Lessons from a minibinder against a Mycena polyketide cyclase/dehydrase

The target, a polyketide cyclase/dehydrase from Mycena: MSLSPPVESDWPIYLTTTVVINAPQKKVWDTLVDFSAYARSHTDSRKATLLDGSKKPLPGPNPPLAKGNYIGLDVHMPPSMDDSIKPRALTEVIMQVEPERQLVWGSARSAWLFGAQRWHTVTEIDAQTTKLEIIAVFSGLGPGLAKAWMRTTVTACVEGMAAALKRRCE

The starting design, a 69-residue minibinder: DAKELLEMIQNMTEEEMAELLDKKEEEFKEEMKEDAEKNGITEEEFEELIKEIMNFLAVQLFGVKEAKQ

Structure prediction before any mutation:
Amino acid sequence: MSLSPPVESDWPIYLTTTVVINAPQKKVWDTLVDFSAYARSHTDSRKATLLDGSKKPLPGPNPPLAKGNYIGLDVHMPPSMDDSIKPRALTEVIMQVEPERQLVWGSARSAWLFGAQRWHTVTEIDAQTTKLEIIAVFSGLGPGLAKAWMRTTVTACVEGMAAALKRRCE
Amino acid sequence: DAKELLEMIQNMTEEEMAELLDKKEEEFKEEMKEDAEKNGITEEEFEELIKEIMNFLAVQLFGVKEAKQ
């Protein structure tokens, strides 16, 4: 069963970016799905963990992505010895995996308050050149109320992450 | 404008980013409270909504900052 791509008119916030990457499609895909690279920050301030359908950590350094499993994303802010300062955590559910072509994740919780989806599509242009398209969409009461600042901030972040992925592949 | 924001974010310290997020959290609470009440959202649900938005934004902002390095 395959999800249909988001239609812009259905979403209070719909953001898209496309980058051309001078690398083969498989390399772009393998880099996209390498969540261990997220945890290789200079600090211990962020972490990405692949989780099974019961939200328990999957074994090994590169467990396979599967629909219905989860991604845990953690950020400590500010980095300090005082662990009572607001840790931030987000859990996403993997909604679709088409190997070497498409990865979709989104909100694991109720979409009526705050829902999000992030679509990553990898398309071959030629043997050494790949297109990455990212679509970020948001629904629910929260995104509609914070629309302007949230739109600009998420656009910056999605474009920055796409540029970073391009640099890693080239 | 998003490009200017990206440059600002990537040049912020983590302490400055945490302060920005705390300030935005309070602004969102003030801006969203009336409409939350109109939609029948309880105080507990409103606090959860704010936390989810702020957690999402923090993950996005810190992801971009560290990816540059």

The site has a largely hydrophobic core that includes target L90, F114, F138, W149 and M150, bordered by the charged R46, K86, R88 and R109. The binder's third helix covers this core, its second helix reaches target W149, K86 and R88, and its first lies along the target helix bearing T152 and A156. Every structure and outcome here is a computed prediction, and no binding was measured.

The first step is D1P + E25D, and predicted affinity falls. Binder position 1 only grazes target T152 either way. Binder E25, however, forms salt bridges with target K86 and R88, and the shorter aspartate loses them. The right charge apparently needs enough reach as well.

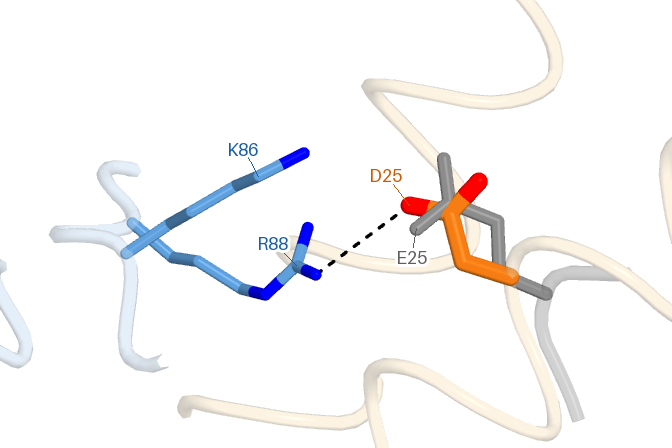
E25D beside target K86 and R88, with the old side chain gray, the new one orange and target residues blue. Dashes in these pictures mark polar contacts in a single prediction; some don't hold up in repeat predictions, and the text doesn't count them.

L21S + F62Q is disfavored by the calculation. In the second helix, binder S21 gains a hydrogen bond to target R88, but nearby E25 loses its bridge to target K86. Binder Q62 still meets target V75, though a polar amide probably suits that valine less than an aromatic ring does.

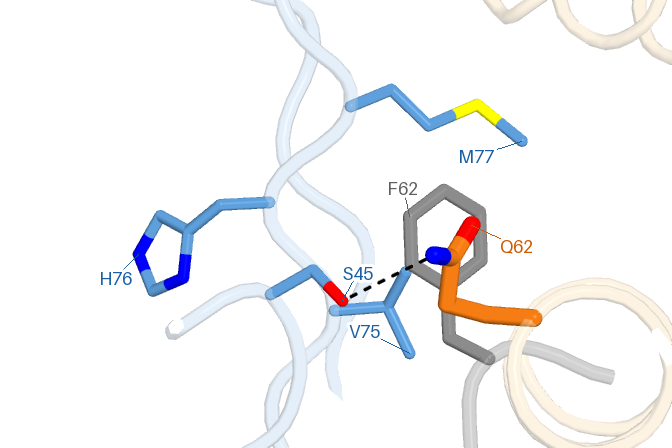
F62Q with target S45, V75, H76 and M77.

L21M + E45K comes out behind in the prediction. Binder M21 reaches target M77, where leucine had no stable partner. In the third helix, binder E45 rested against target W112, whereas lysine merely brushes target L113. The bridge from binder E25 to target K86 also goes, so several losses could outweigh the gain.

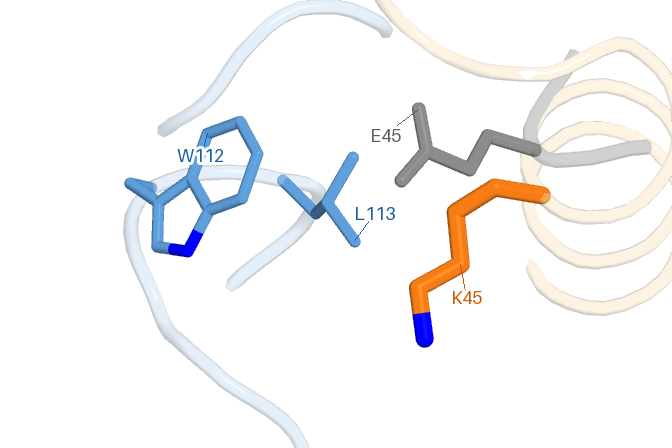
E45K near target W112 and L113.

For L21V + I53N, the predicted effect is negative. Binder V21 picks up contact with target R88. Binder I53 lay against target F114 and G142, and asparagine retains only F114. Placing a polar group in this oily patch is a plausible cost.

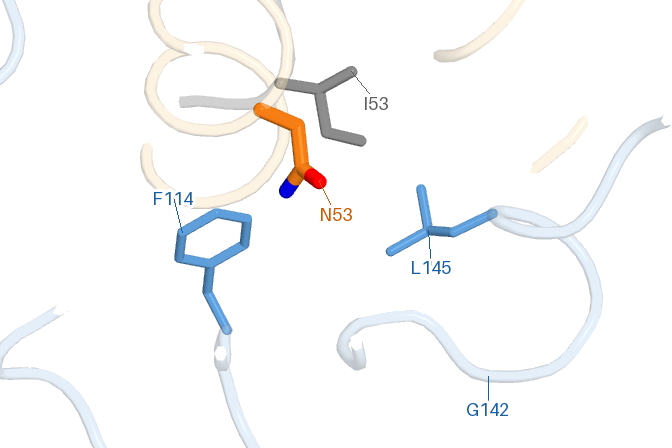
I53N with target F114, G142 and L145.

F56Y + E66Y leaves predicted affinity about the same. Binder F56 sits in the core against target L90, F114, F138 and M150. Tyrosine trades M150 for A116 and hydrogen bonds to target R118. In the binder's tail, Y66 still touches target R46 but gives up glutamate's salt bridge to it and hydrogen bond to target S41. Gains and losses may cancel, and neither change is kept.

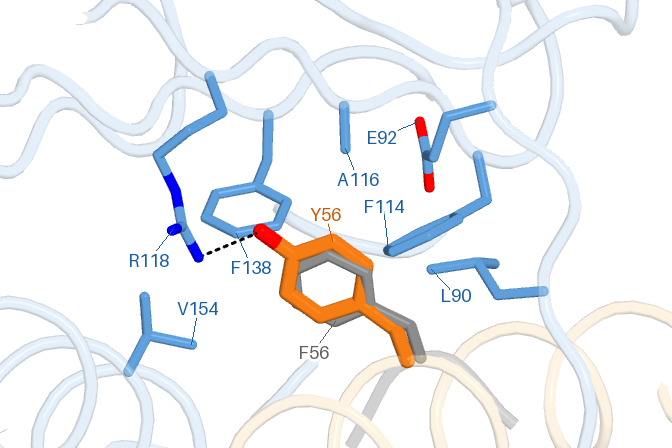
F56Y among target L90, F114, A116, R118 and F138.

A18E + F56Y is also neutral in the prediction and is set aside. Binder Y56 again stays in the core, this time without the hydrogen bond. Binder E18 forms a salt bridge with target R88, but binder E25 loses its own, so the arginine seems just to switch partners. Both steps suggest that position 56 tolerates either ring.

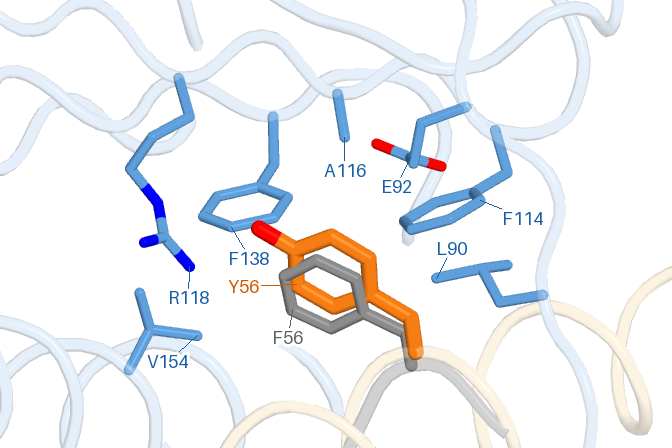
F56Y with target L90, E92, F114, A116 and F138.

L6V + E48K is predicted to diminish binding. Binder V6 keeps leucine's contacts with target A156 and G160. The charge reversal at binder position 48 removes a salt bridge to target R109 and leaves lysine without a regular partner, which makes it the likelier cause.

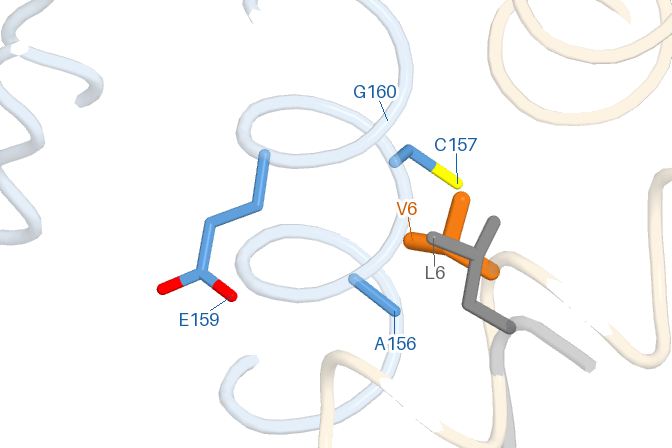
L6V facing target A156, C157, E159 and G160.

D1P + K3G makes no appreciable difference to the prediction and is not retained. Binder D1 and K3 only skim target T152 and E159, and their replacements make no lasting contact. Since D1P appears harmless here, E25D probably explains the fall in the first step.

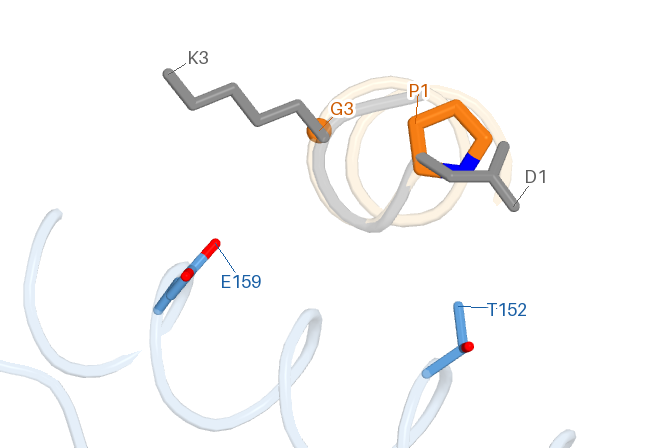
D1P and K3G near target T152 and E159.

With L5N + N55F, predicted affinity falls sharply. Binder L5 had nestled against target T152, T153 and A156, while binder N55 hydrogen bonded to the backbone of target A89. Asparagine is a poor substitute for a hydrophobic anchor, and a phenylalanine side chain cannot make that bond. The binder can no longer be placed reliably, so the new contacts are unknown and either change could be responsible.

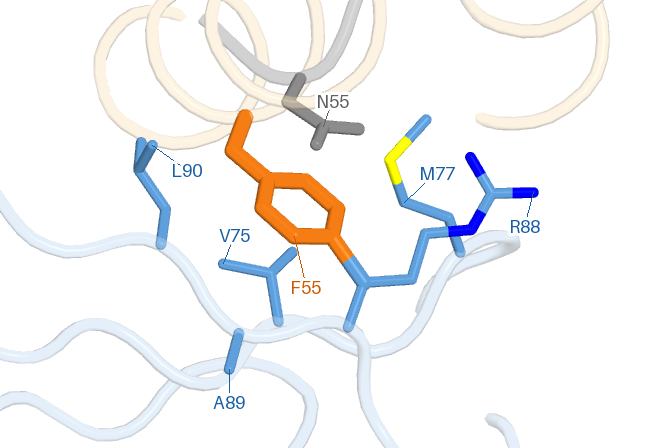
N55F with target V75, M77, R88, A89 and L90.

The calculation disfavors I53L + A58L. Binder L53 keeps target F114 and exchanges G142 for M150, while binder L58 extends beyond alanine's contact with target R88 to V75 and M77. Yet binder A2 leaves target T155 and A156, and binder E25 loses target K86. The altered shapes may nudge the whole binder out of position.

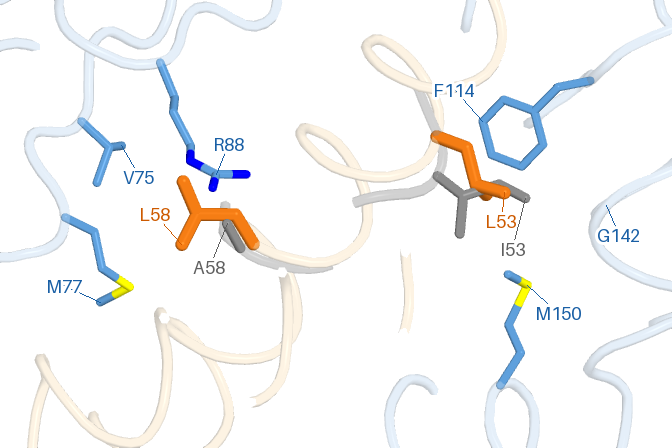
A58L and I53L with target V75, M77, R88, F114, G142 and M150.

I41F + A67L lowers predicted affinity. In the binder's loop, F41 keeps isoleucine's contacts with target L113 and L141 but loses W112. In its tail, L67 settles against target Y38, M161 and A164, where alanine had little contact. The backbone hydrogen bond from binder G63 to target R46 disappears, so the added bulk may come at the expense of existing contacts.

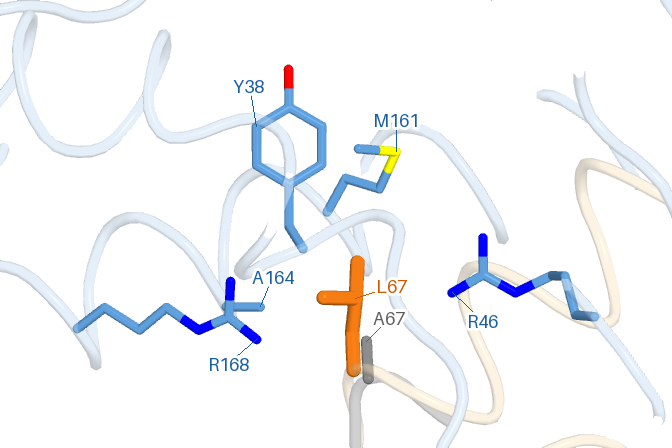
A67L with target Y38, R46, M161 and A164.

K24P + L49I comes out behind in the prediction. Binder P24 still touches target W149, but proline lacks the backbone NH that a helix needs and may distort the second helix. Consistent with that, binder D22 loses its bridge to target R88, and binder E25 its bridge to K86. Binder I49 keeps target L113 and swaps G142 for R109.

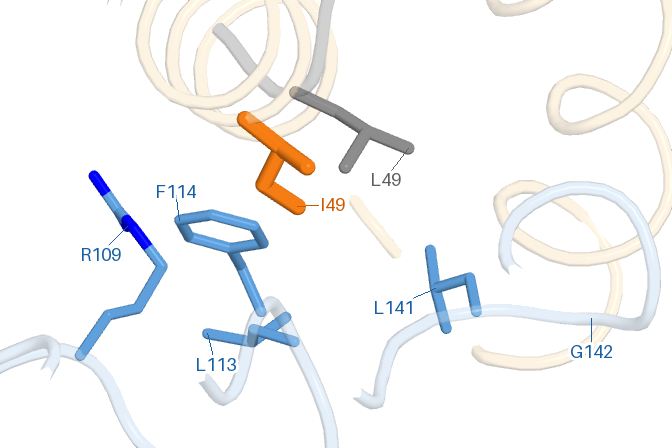
L49I with target R109, L113, F114 and G142.

Under L5M + L6Y, predicted affinity rises. In the first helix, binder M5 keeps target T152 and A156 and reaches W149 in place of T153. Binder Y6 lets go of target A156 and lies against G160. Flexible methionine plausibly fits well against tryptophan, and glycine leaves room for a flat ring, though their contributions cannot be separated. Both changes are carried forward in what is now the best design so far.

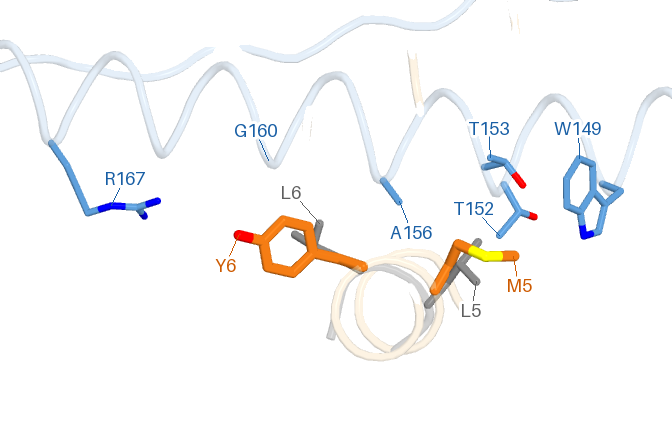
L5M and L6Y along target W149, T152, T153, A156 and G160.

Against this new baseline, I53F + V64F has a strongly negative predicted effect. Binder F53 adds target L145 and M150 to its F114 contact, and binder F64 keeps target C157 while trading G160 for M161. Meanwhile binder G63 loses its hydrogen bond to target R46, and binder A2 leaves target A156. The larger rings may prop the third helix away from its seat.

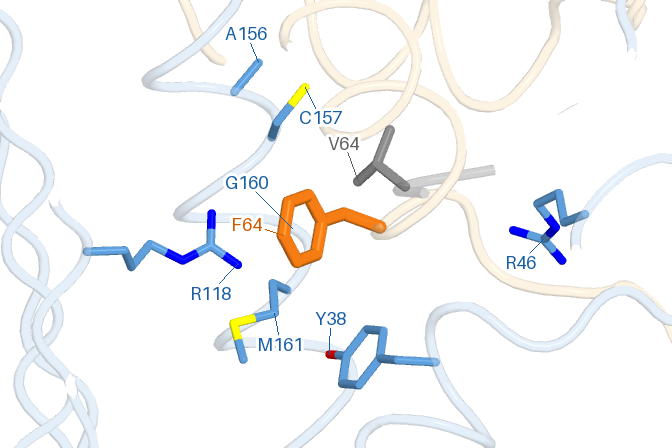
V64F among target Y38, R46, C157, G160 and M161.

E15D + L61Y is predicted to weaken binding. Binder D15 largely loses glutamate's contact with target P78, while binder Y61 adds target W149 to leucine's T153 contact. Binder Y6 slips off target G160, and the backbone of binder F62 loses a hydrogen bond to target R46. A bulkier residue at 61 may disturb both helices.

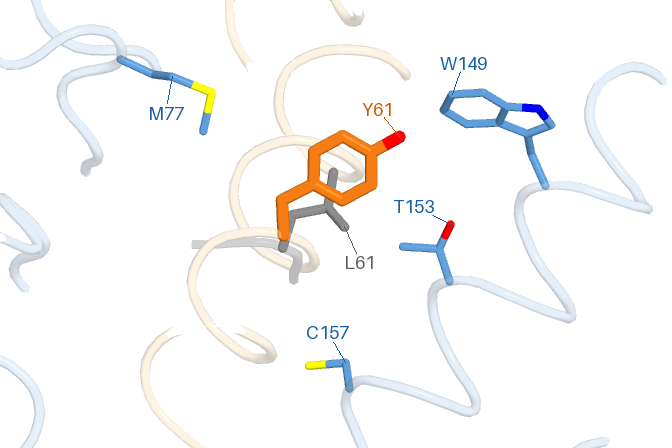
L61Y with target M77, W149, T153 and C157.

Predicted affinity falls with F28M + E52L. Binder F28 rested against target A146 and W149, and methionine holds neither. Binder L52 stays beside target R109 and F114 but cannot form glutamate's salt bridge with the arginine. Either loss could account for the result.

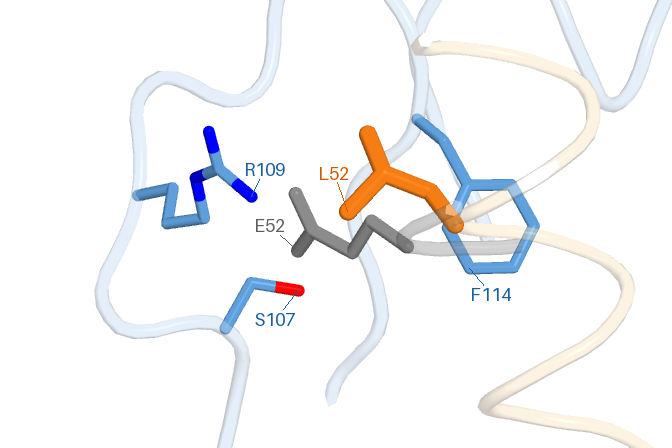
E52L beside target S107, R109 and F114.

L49R + F62Y is predicted to boost binding. Binder R49 gives up leucine's contact with target F114, but stays against target L113 and hydrogen bonds to its backbone. Binder Y62 keeps target V75 and the backbone bond to R46, leaves M77, and now lies against R46 and H76, hydrogen bonding to the histidine. Each offers a nonpolar surface with a polar tip, which may suit these edges of the site. Both join the best design so far.

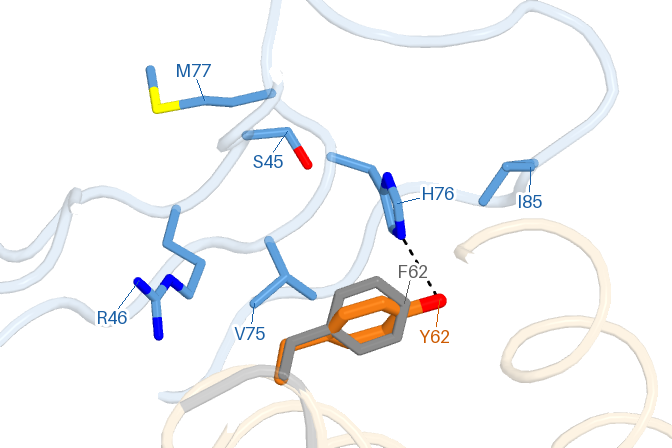
F62Y with target S45, R46, V75, H76 and M77.

E15K + L21S is disfavored by the calculation. Binder E15 sits near the like-charged target D82, and lysine turns this into a salt bridge and adds a hydrogen bond to target S84. Binder position 21 only grazes target R88 either way, but binder D22 loses its bridge to that arginine. The contacts do not settle the cause. Every step replacing L21 has come out behind, always with another change, so this leucine may support the binder's own fold.

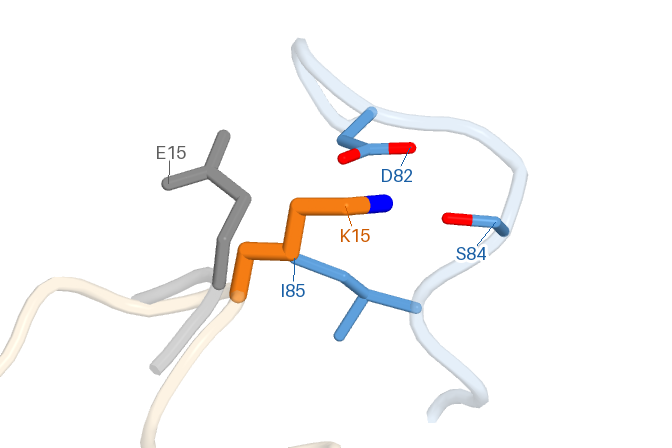
E15K near target D82, S84 and I85.

The best design overall carries L5M + L6Y + L49R + F62Y. It comes out far ahead of the start in the prediction, with a confidently modelled interface.

Its sequence: DAKEMYEMIQNMTEEEMAELLDKKEEEFKEEMKEDAEKNGITEEEFEERIKEIMNFLAVQLYGVKEAKQ

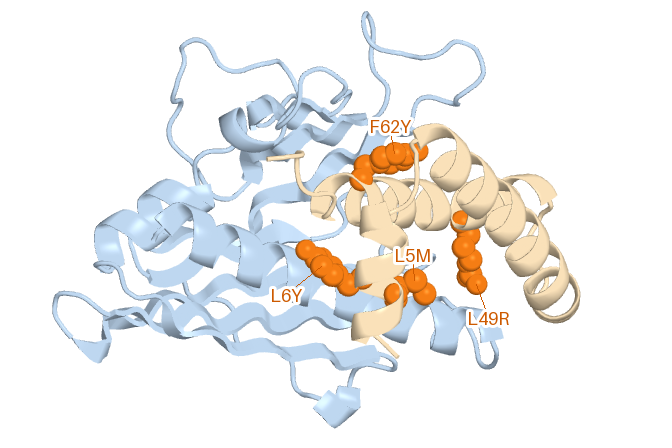
The final complex, with the target pale blue, the binder pale orange and side chains that differ from the start as orange spheres.

For this target, the predictions favor a hydrophobic center with a polar rim. Binder position 56 takes phenylalanine or tyrosine against target L90, F114 and F138, flanked by medium-sized aliphatic residues at 53, 57, 59, 61 and 64. Target W149 is well served by binder M5 and F28, and target G160 accommodates binder Y6. At the rim, the favored design uses binder R49, N55 and Y62 to hydrogen bond with the backbones of target L113 and A89 and with target H76. It also keeps binder D22 and E25 facing the basic patch of target K86 and R88.

The predictions argue against shortening binder E25, removing the acids at 48 and 52, putting polar residues at 5 or 53, placing proline in the second helix, and crowding 53, 58, 61 or 64. These warnings rest on paired changes and remain inferences. Added contacts often fail to help when established ones are lost, notably the salt bridges to target K86 and R88 and the hydrogen bonds between the binder's backbone and target R46.